# A nanobody against an NFACT RNA-binding domain-containing protein

The target was an NFACT RNA-binding domain-containing protein, possibly just one domain of it. Its binding site combined beta strands with neighboring loops, offering exposed backbone and a mixture of hydrophobic and polar side chains.

Target sequence: MNIEFSLTKSVDENAGVYYDKAKKNKKKLEGAHKALEESRAALAKLQKEEGKFWEKEEIKQAKRNRKKEWYEKFHWFFSSEGFLCIGGKDATSNEIVVKKHTEKEDLVFHTDMAGSPFFVIKKGQEAGETTINETAQAVGVYSKAWKLGHATADVFYVKPEQVTKEAQSGENLAKGSFMVYGKTLYVHPKLEYAIGLVEDRIIGGPESAVSKKTEKYIVVVPGRWKKSELAKKIKAKLQGGELDDIITFLPAGGGELVKKR

The binder was a 120-residue nanobody (VHH), which started from this sequence: QVQLQESGGGLVQPGGSLRLSCAASGFTLGDYATSWVRQAPGEGREWVSSISEDYIIFWYADSVKGRFTIARDNVKNTLYLLMDSLKSDDTAVYYCARGHPHGPDKIDSWGQGTQVTVSS

Predicted structure:
């Protein structure tokens, strides 16, 4: 006769509730501790990786025997309104952009898609709708949406105080991840980009921004040509510029030239 | 077929804690953004928190900042909402959802919901 099973079940249910509550609190504390340790380790690692990244870029620049602006290490362009817009190329540079190159007057952009760049409009809270749309276009172009051949992307933007790397709990934050608080605003840009030639320099950006700087530019869209082949076609059409510089501005994934204008 | 099943709701006193779970089937959580949305009696649905595909972005509504934590277990294919310092205003049915809460047409699947009641 198994009366103990029924009584044990009742006792087990009460003990289960108590143990679940205690277990939840312990898991939360352990998670918070782990997240803090990982954030500290990630910061130290980022600082070391940042140093190696800048050393590598300095060697590259010295080989070219010319001086580059500090923002040229990132995705970059100047908007139609003259705002500097910069974006990360990978998880490390995303963290550098957000943590070291974002100030309270800026705007911060990302997509809902994994692997997208964080972009920042420097002093972007003063920017008009044109710069906001151009920056969203750049985010979408360098995101997975381009690789998938999409015509648009869902890009959001927030104020810097809405973004943090600080763990508020024991959750693990992967490299290049951030917390976003409060209301976000969305923009749905067309996925097109322009590569232009200004004297001997290659620039890239949204067509509306690049066309303000030069009449010598080519518009690209998602397509079948590999980055290296597309860059050769662009160089031929521009009749100038370094191939490596053109490749630097091209999105990852296939591309195609847009005929005129 | 996509299914989302919430659990872990219940009655709790103000200041208490709960952990909500959402078991996902028919898709891999890591391939989608996923969200918690709540609905208080007589109110519209209110977005609470979201997590991006690869743990890159963690979104929180201002109303839950510092109190709620979204988490995901890829092995169990389960989304969690860890709720602390619960208030009476947190009383609602909590839904697990697939998609992004702040874009047009971004939620494509919903769970059945789990009731959370915060009362003294």
């Amino acid at each position: 006769m198994n009366i103990e099973f029924s009584l044990t079940k009742s006792v087990d249910e009460n003990a289960g509730v108590y143990y679940d509550k205690a277990k939840k609190n312990k898991k939360k504390l352990e998670g918070a501790h782990k997240a803090l340790e990982e954030s500290r380790a990630a910061l130290a690692k980022l600082q070391k990786e940042e140093g190696k990244f800048w050393e590598k870029e300095e060697i590259k620049q010295a080989k070219r025997n010319r001086k580059k602006e500090w923002y040229e290490k990132f995705h970059w362009f100047f908007s139609s309104e003259g705002f500097l817009c910069i974006g990360g190329k990978d998880a490390t540079s995303n963290e550098i952009v957000v943590k070291k190159h974002t100030e309270k007057e800026d705007l911060v952009f990302h997509t809902d898609m994994a692997g997208s760049p964080f972009f920042v409009i420097k002093k972007g809270q003063e920017a008009g709708e044109t710069t906001i749309n151009e920056t969203a276009q750049a985010v979408g172009v360098y995101s997975k949406a381009w690789k998938l051949g999409h015509a648009t992307a869902d890009v959001f933007y927030v104020k810097p105080e809405q973004v943090t790397k600080e763990a508020q709990s024991g959750e693990n934050l992967a490299k290049g991840s951030f917390m976003v608080y409060g209301k976000t605003l969305y923009v749905h840009p067309k996925l097109e980009y322009a590569i232009g030639l200004v004297e001997d320099r290659i620039i890239g950006g949204p067509e509306s921004a690049v066309s303000k700087k030069t009449e010598k530019y080519i518009v690209v869209v998602p397509g079948r040509w590999k980055k290296s082949e597309l860059a050769k076609k662009i160089k031929a059409k521009l009749q100038g510029g370094e191939l490596d510089d053109i490749i630097t501005f091209l999105p990852a994934g296939g591309g195609e030239l847009v005929k005129k204008r | 077929q996509v299914q989302l099943q919430e659990s872990g709701g219940g009655l709790v006193q103000p200041g208490g804690s709960l952990r909500l779970s959402c078991a996902a089937s028919g898709f891999t959580l890591g391939d989608y953004a996923t969200s918690w949305v709540r609905q208080a009696p007589g109110e519209g649905r209110e977005w609470v928190s979201s997590i991006s595909e690869d743990y890159i972005i963690f979104w929180y509504a201002d109303s839950v900042k510092g109190r709620f934590t979204i988490a995901r277990d890829n092995v169990k294919n389960t989304l969690y909402l860890l709720m602390d310092s619960l208030k009476s205003d947190d009383t609602a049915v909590y839904y697990c959802a697939r998609g992004h809460p702040h874009g047009p047409d971004k939620i494509d699947s919903w769970g059945q919901g789990t009731q959370v009641t915060v009362s003294s």

Residues are numbered sequentially along each chain, not by an antibody scheme. Every structure here was a model, and every binding outcome was predicted from those models rather than measured.

In the starting complex, the binder's second complementarity-determining region (CDR2) and the adjoining framework lay alongside a target strand. Binder I56, F58 and Y60 formed backbone hydrogen bonds along target F178, V180 and G182, much as neighboring strands do in a sheet. In CDR3, binder H102 and P104 rested on target Y186 and H188, respectively. Each trial edited the parent sequence, meaning the best design up to that point, and was compared with it.

## CDR2 beside the target loops

Trial 1 made Y55L/D105N, which was computed to be favorable. In CDR2, binder Y55 had only grazed target S177, whereas L55 hydrogen-bonded to it through the backbone. Binder position 105, in CDR3, had no steady target contact as either residue. The smaller leucine may have let the main chain settle closer, although the two edits were not tested separately. Both entered the parent sequence.

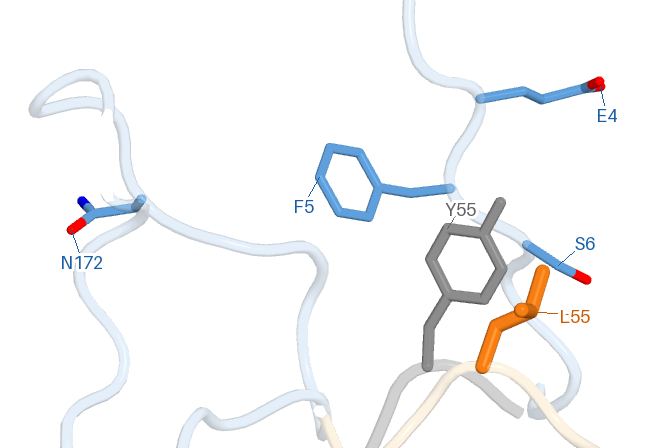
Y55L with target E4, F5, S6 and N172; close-ups show old side chains gray, new ones orange and target residues blue. Only one of the repeated predictions is pictured each time, with dashes for its possible hydrogen bonds; only those that persist from model to model count as bonds in the text.

Trial 2, E53D/D54Y in CDR2, ranked lower, leaving the parent sequence unchanged. Binder E53 had hydrogen-bonded to the backbone of target A114, but D53 merely brushed target D112. Binder Y54 lay against target A114, as D54 had. Aspartate is one carbon shorter than glutamate, so lost reach was a plausible cause, though the bulky tyrosine could also have contributed.

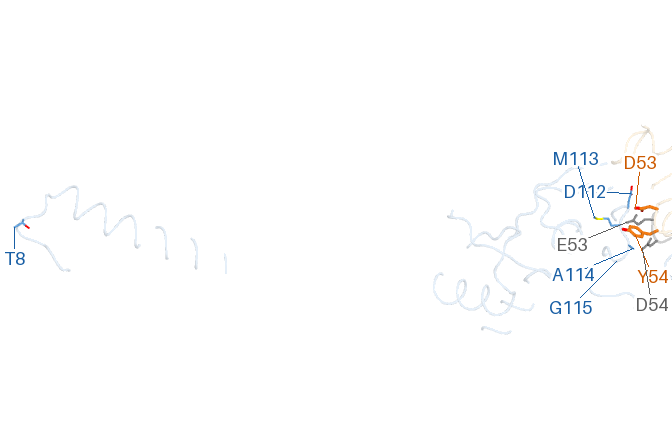
E53D/D54Y beside target D112, M113, A114 and G115.

## Along the paired strands

The calculation disfavored trial 3, I57L/F58Y, and neither CDR2 edit was kept. In the parent sequence, I57 touched target H110 and F178; leucine retained H110 but exchanged F178 for F156. Binder Y58 preserved the backbone bonds and the contact with target M179, and also reached target L173. These contacts did not clearly explain the decline.

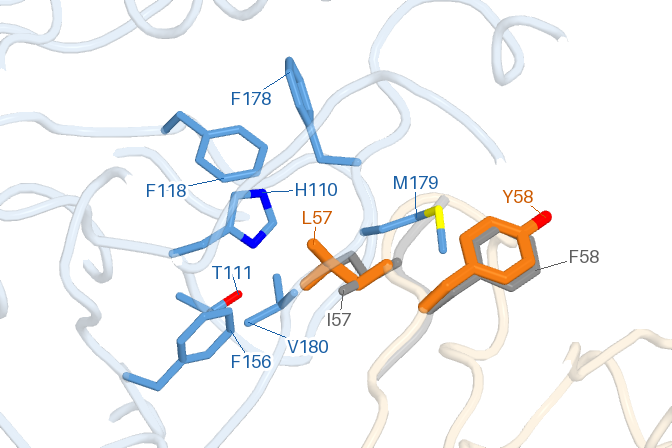
I57L/F58Y among target H110, F156, F178, M179 and V180.

Trial 4 introduced I57Y/K106V, which was expected to hurt greatly and was dropped. Binder I57 had fitted against target H110 and F178, while K106 in CDR3 had formed a salt bridge with target D154. The variant could not be placed reliably, so its contacts were unknown. Tyrosine may have crowded the interface, and valine had no charge to sustain the bridge.

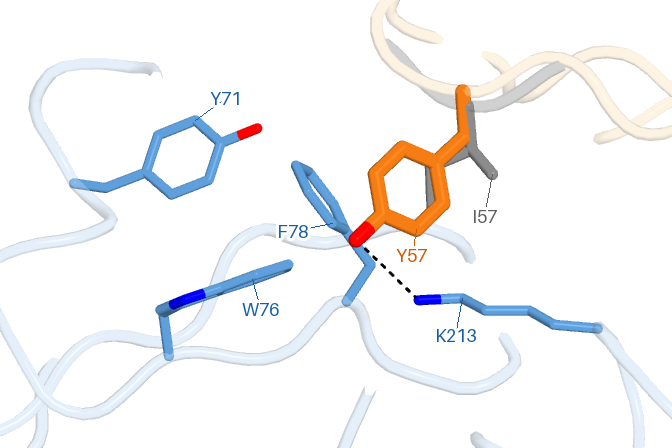
I57Y with target Y71, W76, F78 and K213, the parent overlaid on the variant's pose.

I57Y/F58M, in trial 5, ranked far lower and was also discarded. It replaced both binder I57 and the neighboring ring that had rested on target M179, and again no dependable binding arrangement emerged. The shared tyrosine suggested that position 57 had little room for an aromatic ring, though each trial carried a second edit.

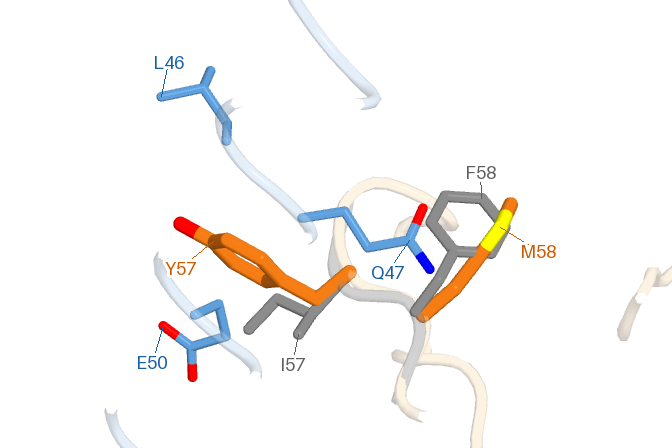
I57Y/F58M with target L46, Q47 and E50, the parent superposed on the new pose.

## CDR2 and the tip of CDR3

Trial 6 combined I56R/P104L and was expected to give a stronger binder. Binder I56 had contacted target G176 and F178. Arginine kept the backbone bond to F178, lay against target A114, A174 and S177, and hydrogen-bonded to the backbone of target K175. Its long stem and polar tip plausibly suited loops offering both packing surface and carbonyl oxygens.

In CDR3, L104 met target H188, as proline had. Elsewhere, binder I57 gained target M113 and A114, while binder D54 loosened from A114 and binder L55 lost its bond to target S177. The credit belonged to the pair of edits, and both joined the parent sequence.

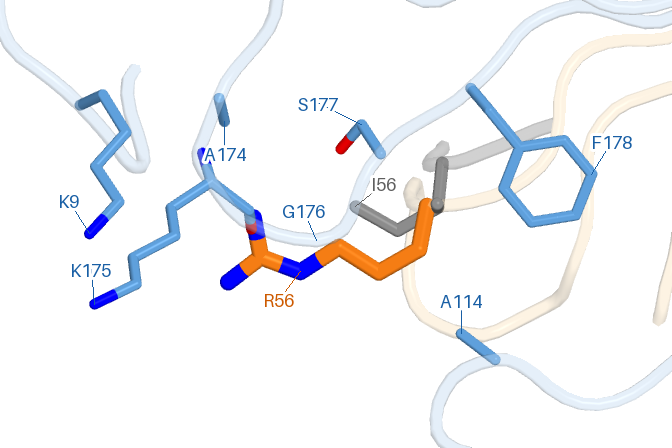
I56R among target A114, A174, K175, G176, S177 and F178.

Trial 7, I57R/G103T, was strongly disfavored by the calculation and set aside. Binder I57 had nestled among target D112, M113, A114 and F178, and G103 in CDR3 had only skimmed target Y186 and H188. The variant's placement was too uncertain to read contacts from. Burying a charge at 57 or adding bulk at 103 could each have been costly.

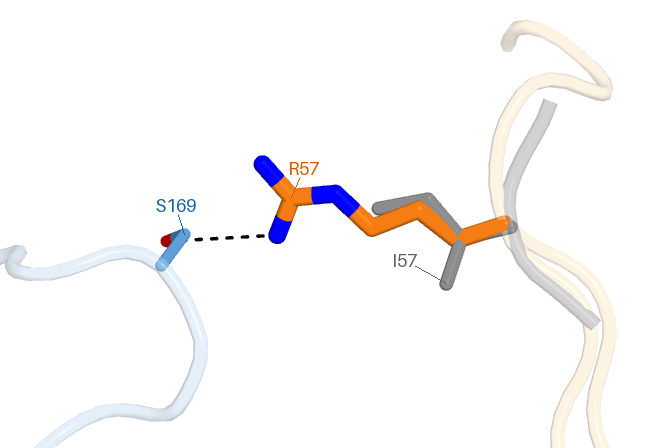
I57R near target S169, the parent overlaid on the variant's pose.

In trial 8, D54L/G103V was computed to be highly unfavorable, so the parent sequence stood. Both original residues had touched the target only lightly. Now binder L54 pressed on target A114 and binder V103 on target D154 and Y186, but binder I57 traded target D112, M113 and A114 for F156. New contacts at the edited positions apparently came at the expense of better packing elsewhere.

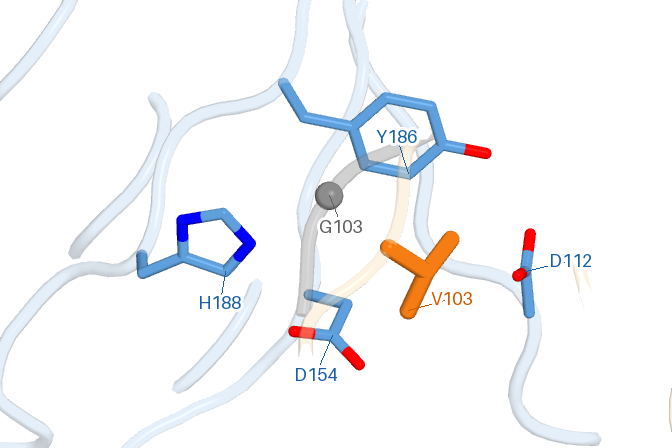
G103V with target D112, D154, Y186 and H188.

Trial 9 put D54F/G103M at the same positions, ranked much lower and was not retained. Binder F54 settled on target A114, and binder M103 reached target D112, D154 and Y186. The nanobody shifted, however, and its R56 lost both target A114 and the bond to target K175. The larger side chains may have pushed it out of position.

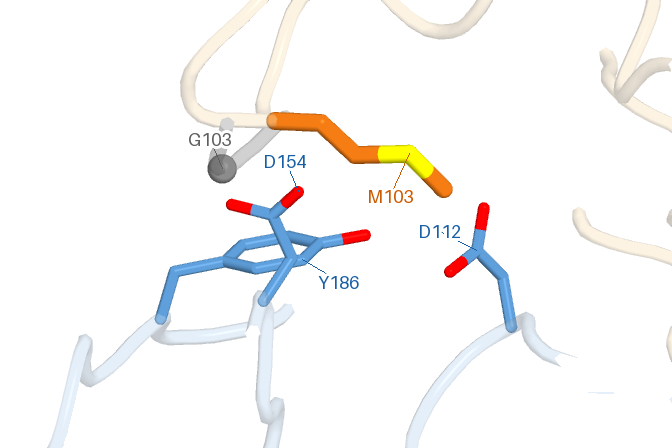
G103M with target D112, D154 and Y186, the parent superposed on the new pose.

S52R/G103A, trial 10, was expected to be a far weaker binder and went no further. In CDR2, S52 had made only glancing contact with target D112, as had binder G103 with target Y186 and H188. No trustworthy complex resulted. Glycine permits backbone angles that even alanine resists, which may have mattered, but the large arginine was an equally possible cause.

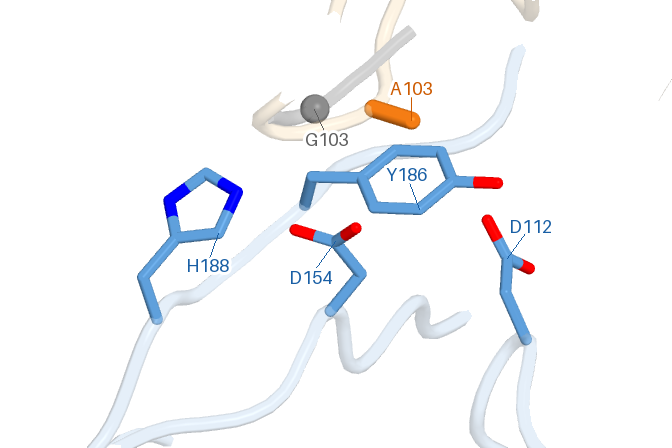
G103A beside target D112, D154, Y186 and H188.

Trial 11 paired W59Y/G103H, which the calculation heavily disfavored; both edits were left behind. At the end of CDR2, Y59 retained tryptophan's contacts with target D112, F156 and V180. Binder H103 hydrogen-bonded to target D112 and leaned on D154 and Y186, and binder E53 gained a salt bridge with target K144. Yet binder R56 lost target A114, and binder I57 lost target D112 and M113. The added polar bonds seemingly could not make up for that packing.

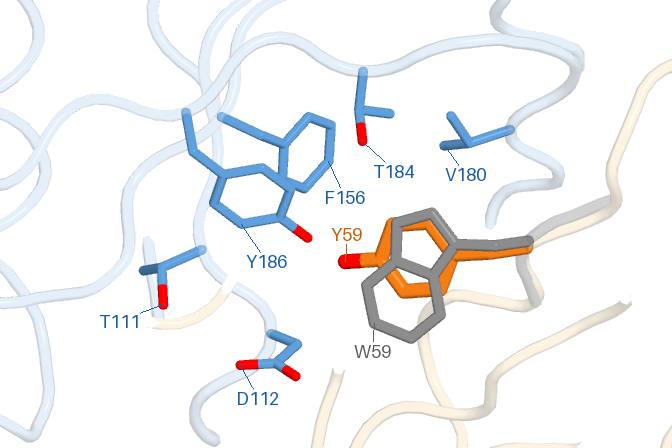
W59Y among target T111, D112, F156, V180 and Y186.

## The CDR2 side chains and their neighbors

Trial 12, D54S/I57P, ranked far below the parent sequence and was rejected. It altered a light contact with target A114 at binder position 54 and the broader packing of binder I57, and the model found no convincing placement. Proline restricts the backbone and lacks an amide hydrogen, so it may have distorted the stretch that paired with the target strand.

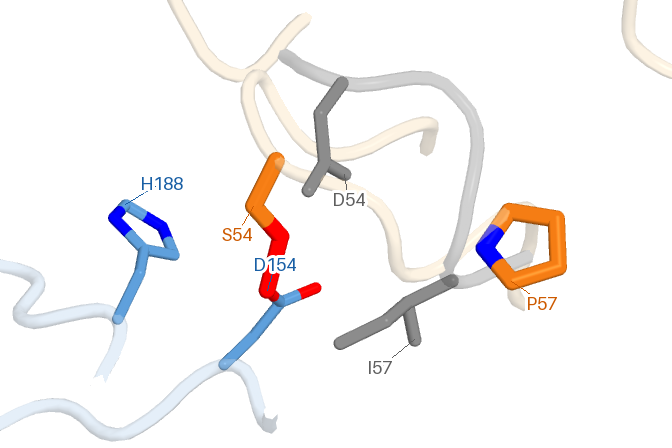
D54S/I57P with target D154 and H188, the parent overlaid on the variant's pose.

R56I/W59Y was expected to hurt substantially in trial 13 and was not adopted. Binder I56 kept the backbone bond to target F178 and touched target G176, but lacked arginine's wider loop contacts. Binder Y59 hydrogen-bonded to target D112 where tryptophan had packed against it. The nanobody moved, and its I57 left target D112, M113 and A114. Both larger side chains may have helped hold the earlier orientation.

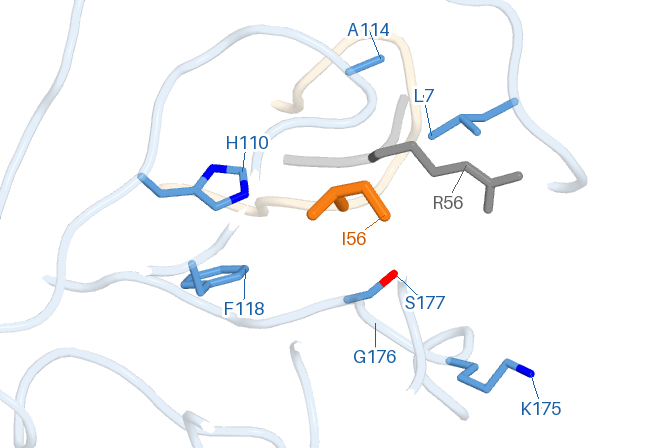
R56I with target A114, K175, G176 and S177, the parent superposed on the new pose.

Trial 14 made I57V/F58W, which was computed to be very unfavorable and was dropped. Binder V57 touched only target V180, in place of target D112, M113, A114 and F178. Binder W58 kept the backbone bonds and added target L173, while the overall pose changed. Valine may have been too small or tryptophan too large; intact strand pairing was evidently not enough.

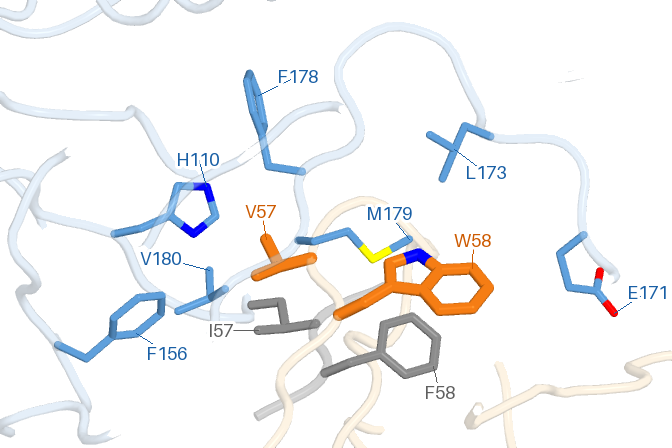
I57V/F58W with target L173, F178, M179 and V180, the parent overlaid on the variant's pose.

With I57T/L104N, trial 15 was expected to yield a much weaker binder, and the parent sequence stayed. Both edits put polar groups where hydrocarbon had met the target, around its M113 and F178 for binder position 57 and at its H188 for 104. No reliable pose was obtained, but removing water from polar groups without supplying hydrogen-bond partners could have explained the penalty.

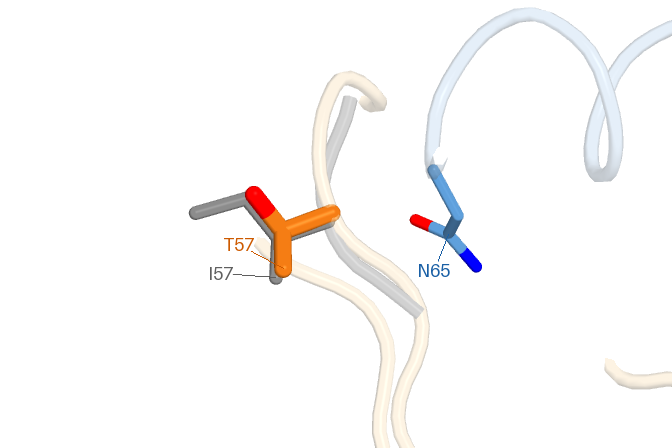
I57T near target N65, the parent superposed on the new pose.

Trial 16, S52H/R56M, ranked about level with the parent sequence and did not replace it. Where serine had scarcely reached target D112, binder H52 bonded to its backbone and contacted target A114. Binder M56 lay against target A114, G176 and S177 but lacked the bond to target K175, and binder I57 and W59 lost some packing. Gains and losses may have cancelled, suggesting that arginine was replaceable in this combination.

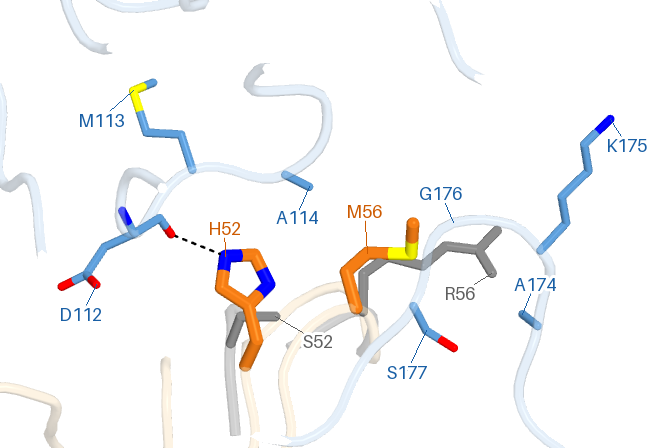
S52H/R56M among target D112, A114, K175, G176 and S177.

The calculation strongly disfavored trial 17, R56S/W59Y, which was not carried forward. Binder S56 retained only the backbone bond to target F178, and binder Y59 again hydrogen-bonded to target D112. As in trial 13, the nanobody shifted and its I57 lost target D112, M113 and A114. Serine was probably too short to span the loops, though the recurring W59Y could have shared the blame.

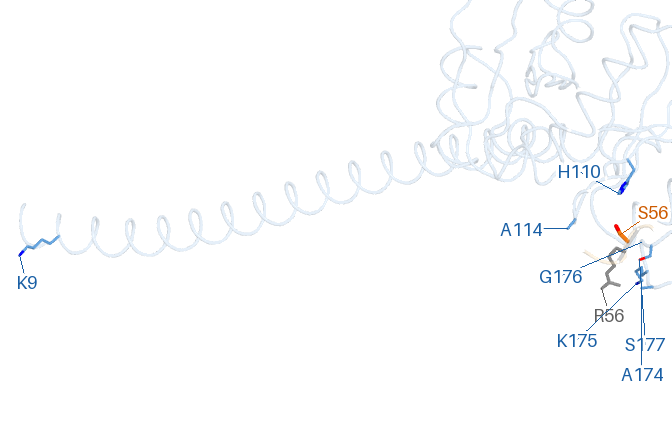
R56S with target A114, A174, K175 and S177, the parent overlaid on the variant's pose.

## The interface as a whole

The best design carried Y55L/I56R/P104L/D105N. It ranked far higher than the start, and its interface was predicted with confidence.

Final sequence: QVQLQESGGGLVQPGGSLRLSCAASGFTLGDYATSWVRQAPGEGREWVSSISEDLRIFWYADSVKGRFTIARDNVKNTLYLLMDSLKSDDTAVYYCARGHPHGLNKIDSWGQGTQVTVSS

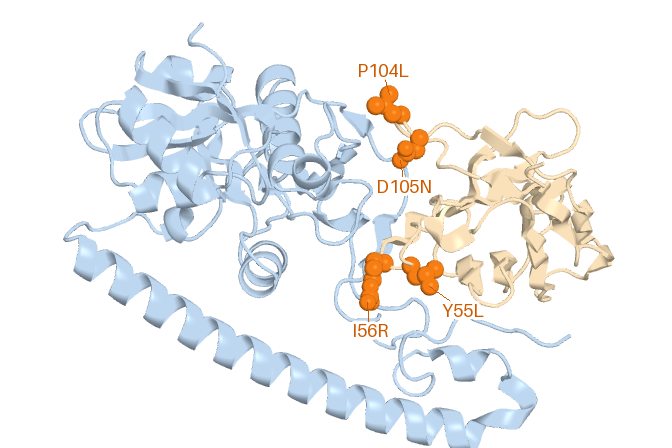
The final complex, with the target pale blue, the binder pale orange and side chains differing from the start as orange spheres.

The predictions favored a binder whose positions 56, 58 and 60 paired with the backbone of target F178, V180 and G182. Framework contacts extended this patch, notably binder Y60 and K65 on target Y181, but were never varied. Because all edits came in pairs, the preferences at single positions remained inferences.

In CDR2, the predictions favored leucine at 55, a long, flexible side chain such as arginine at 56, and isoleucine at 57, where every replacement appeared in a lower-ranked design. They also favored phenylalanine at 58 against target M179 and tryptophan at 59 across target D112, F156 and V180. In CDR3, they favored glycine at 103 and a nonpolar residue at 104 against target H188. The changes to avoid were reshaping 57 or making it polar, shrinking 59 to tyrosine, and adding a side chain at 103, even one that made new contacts.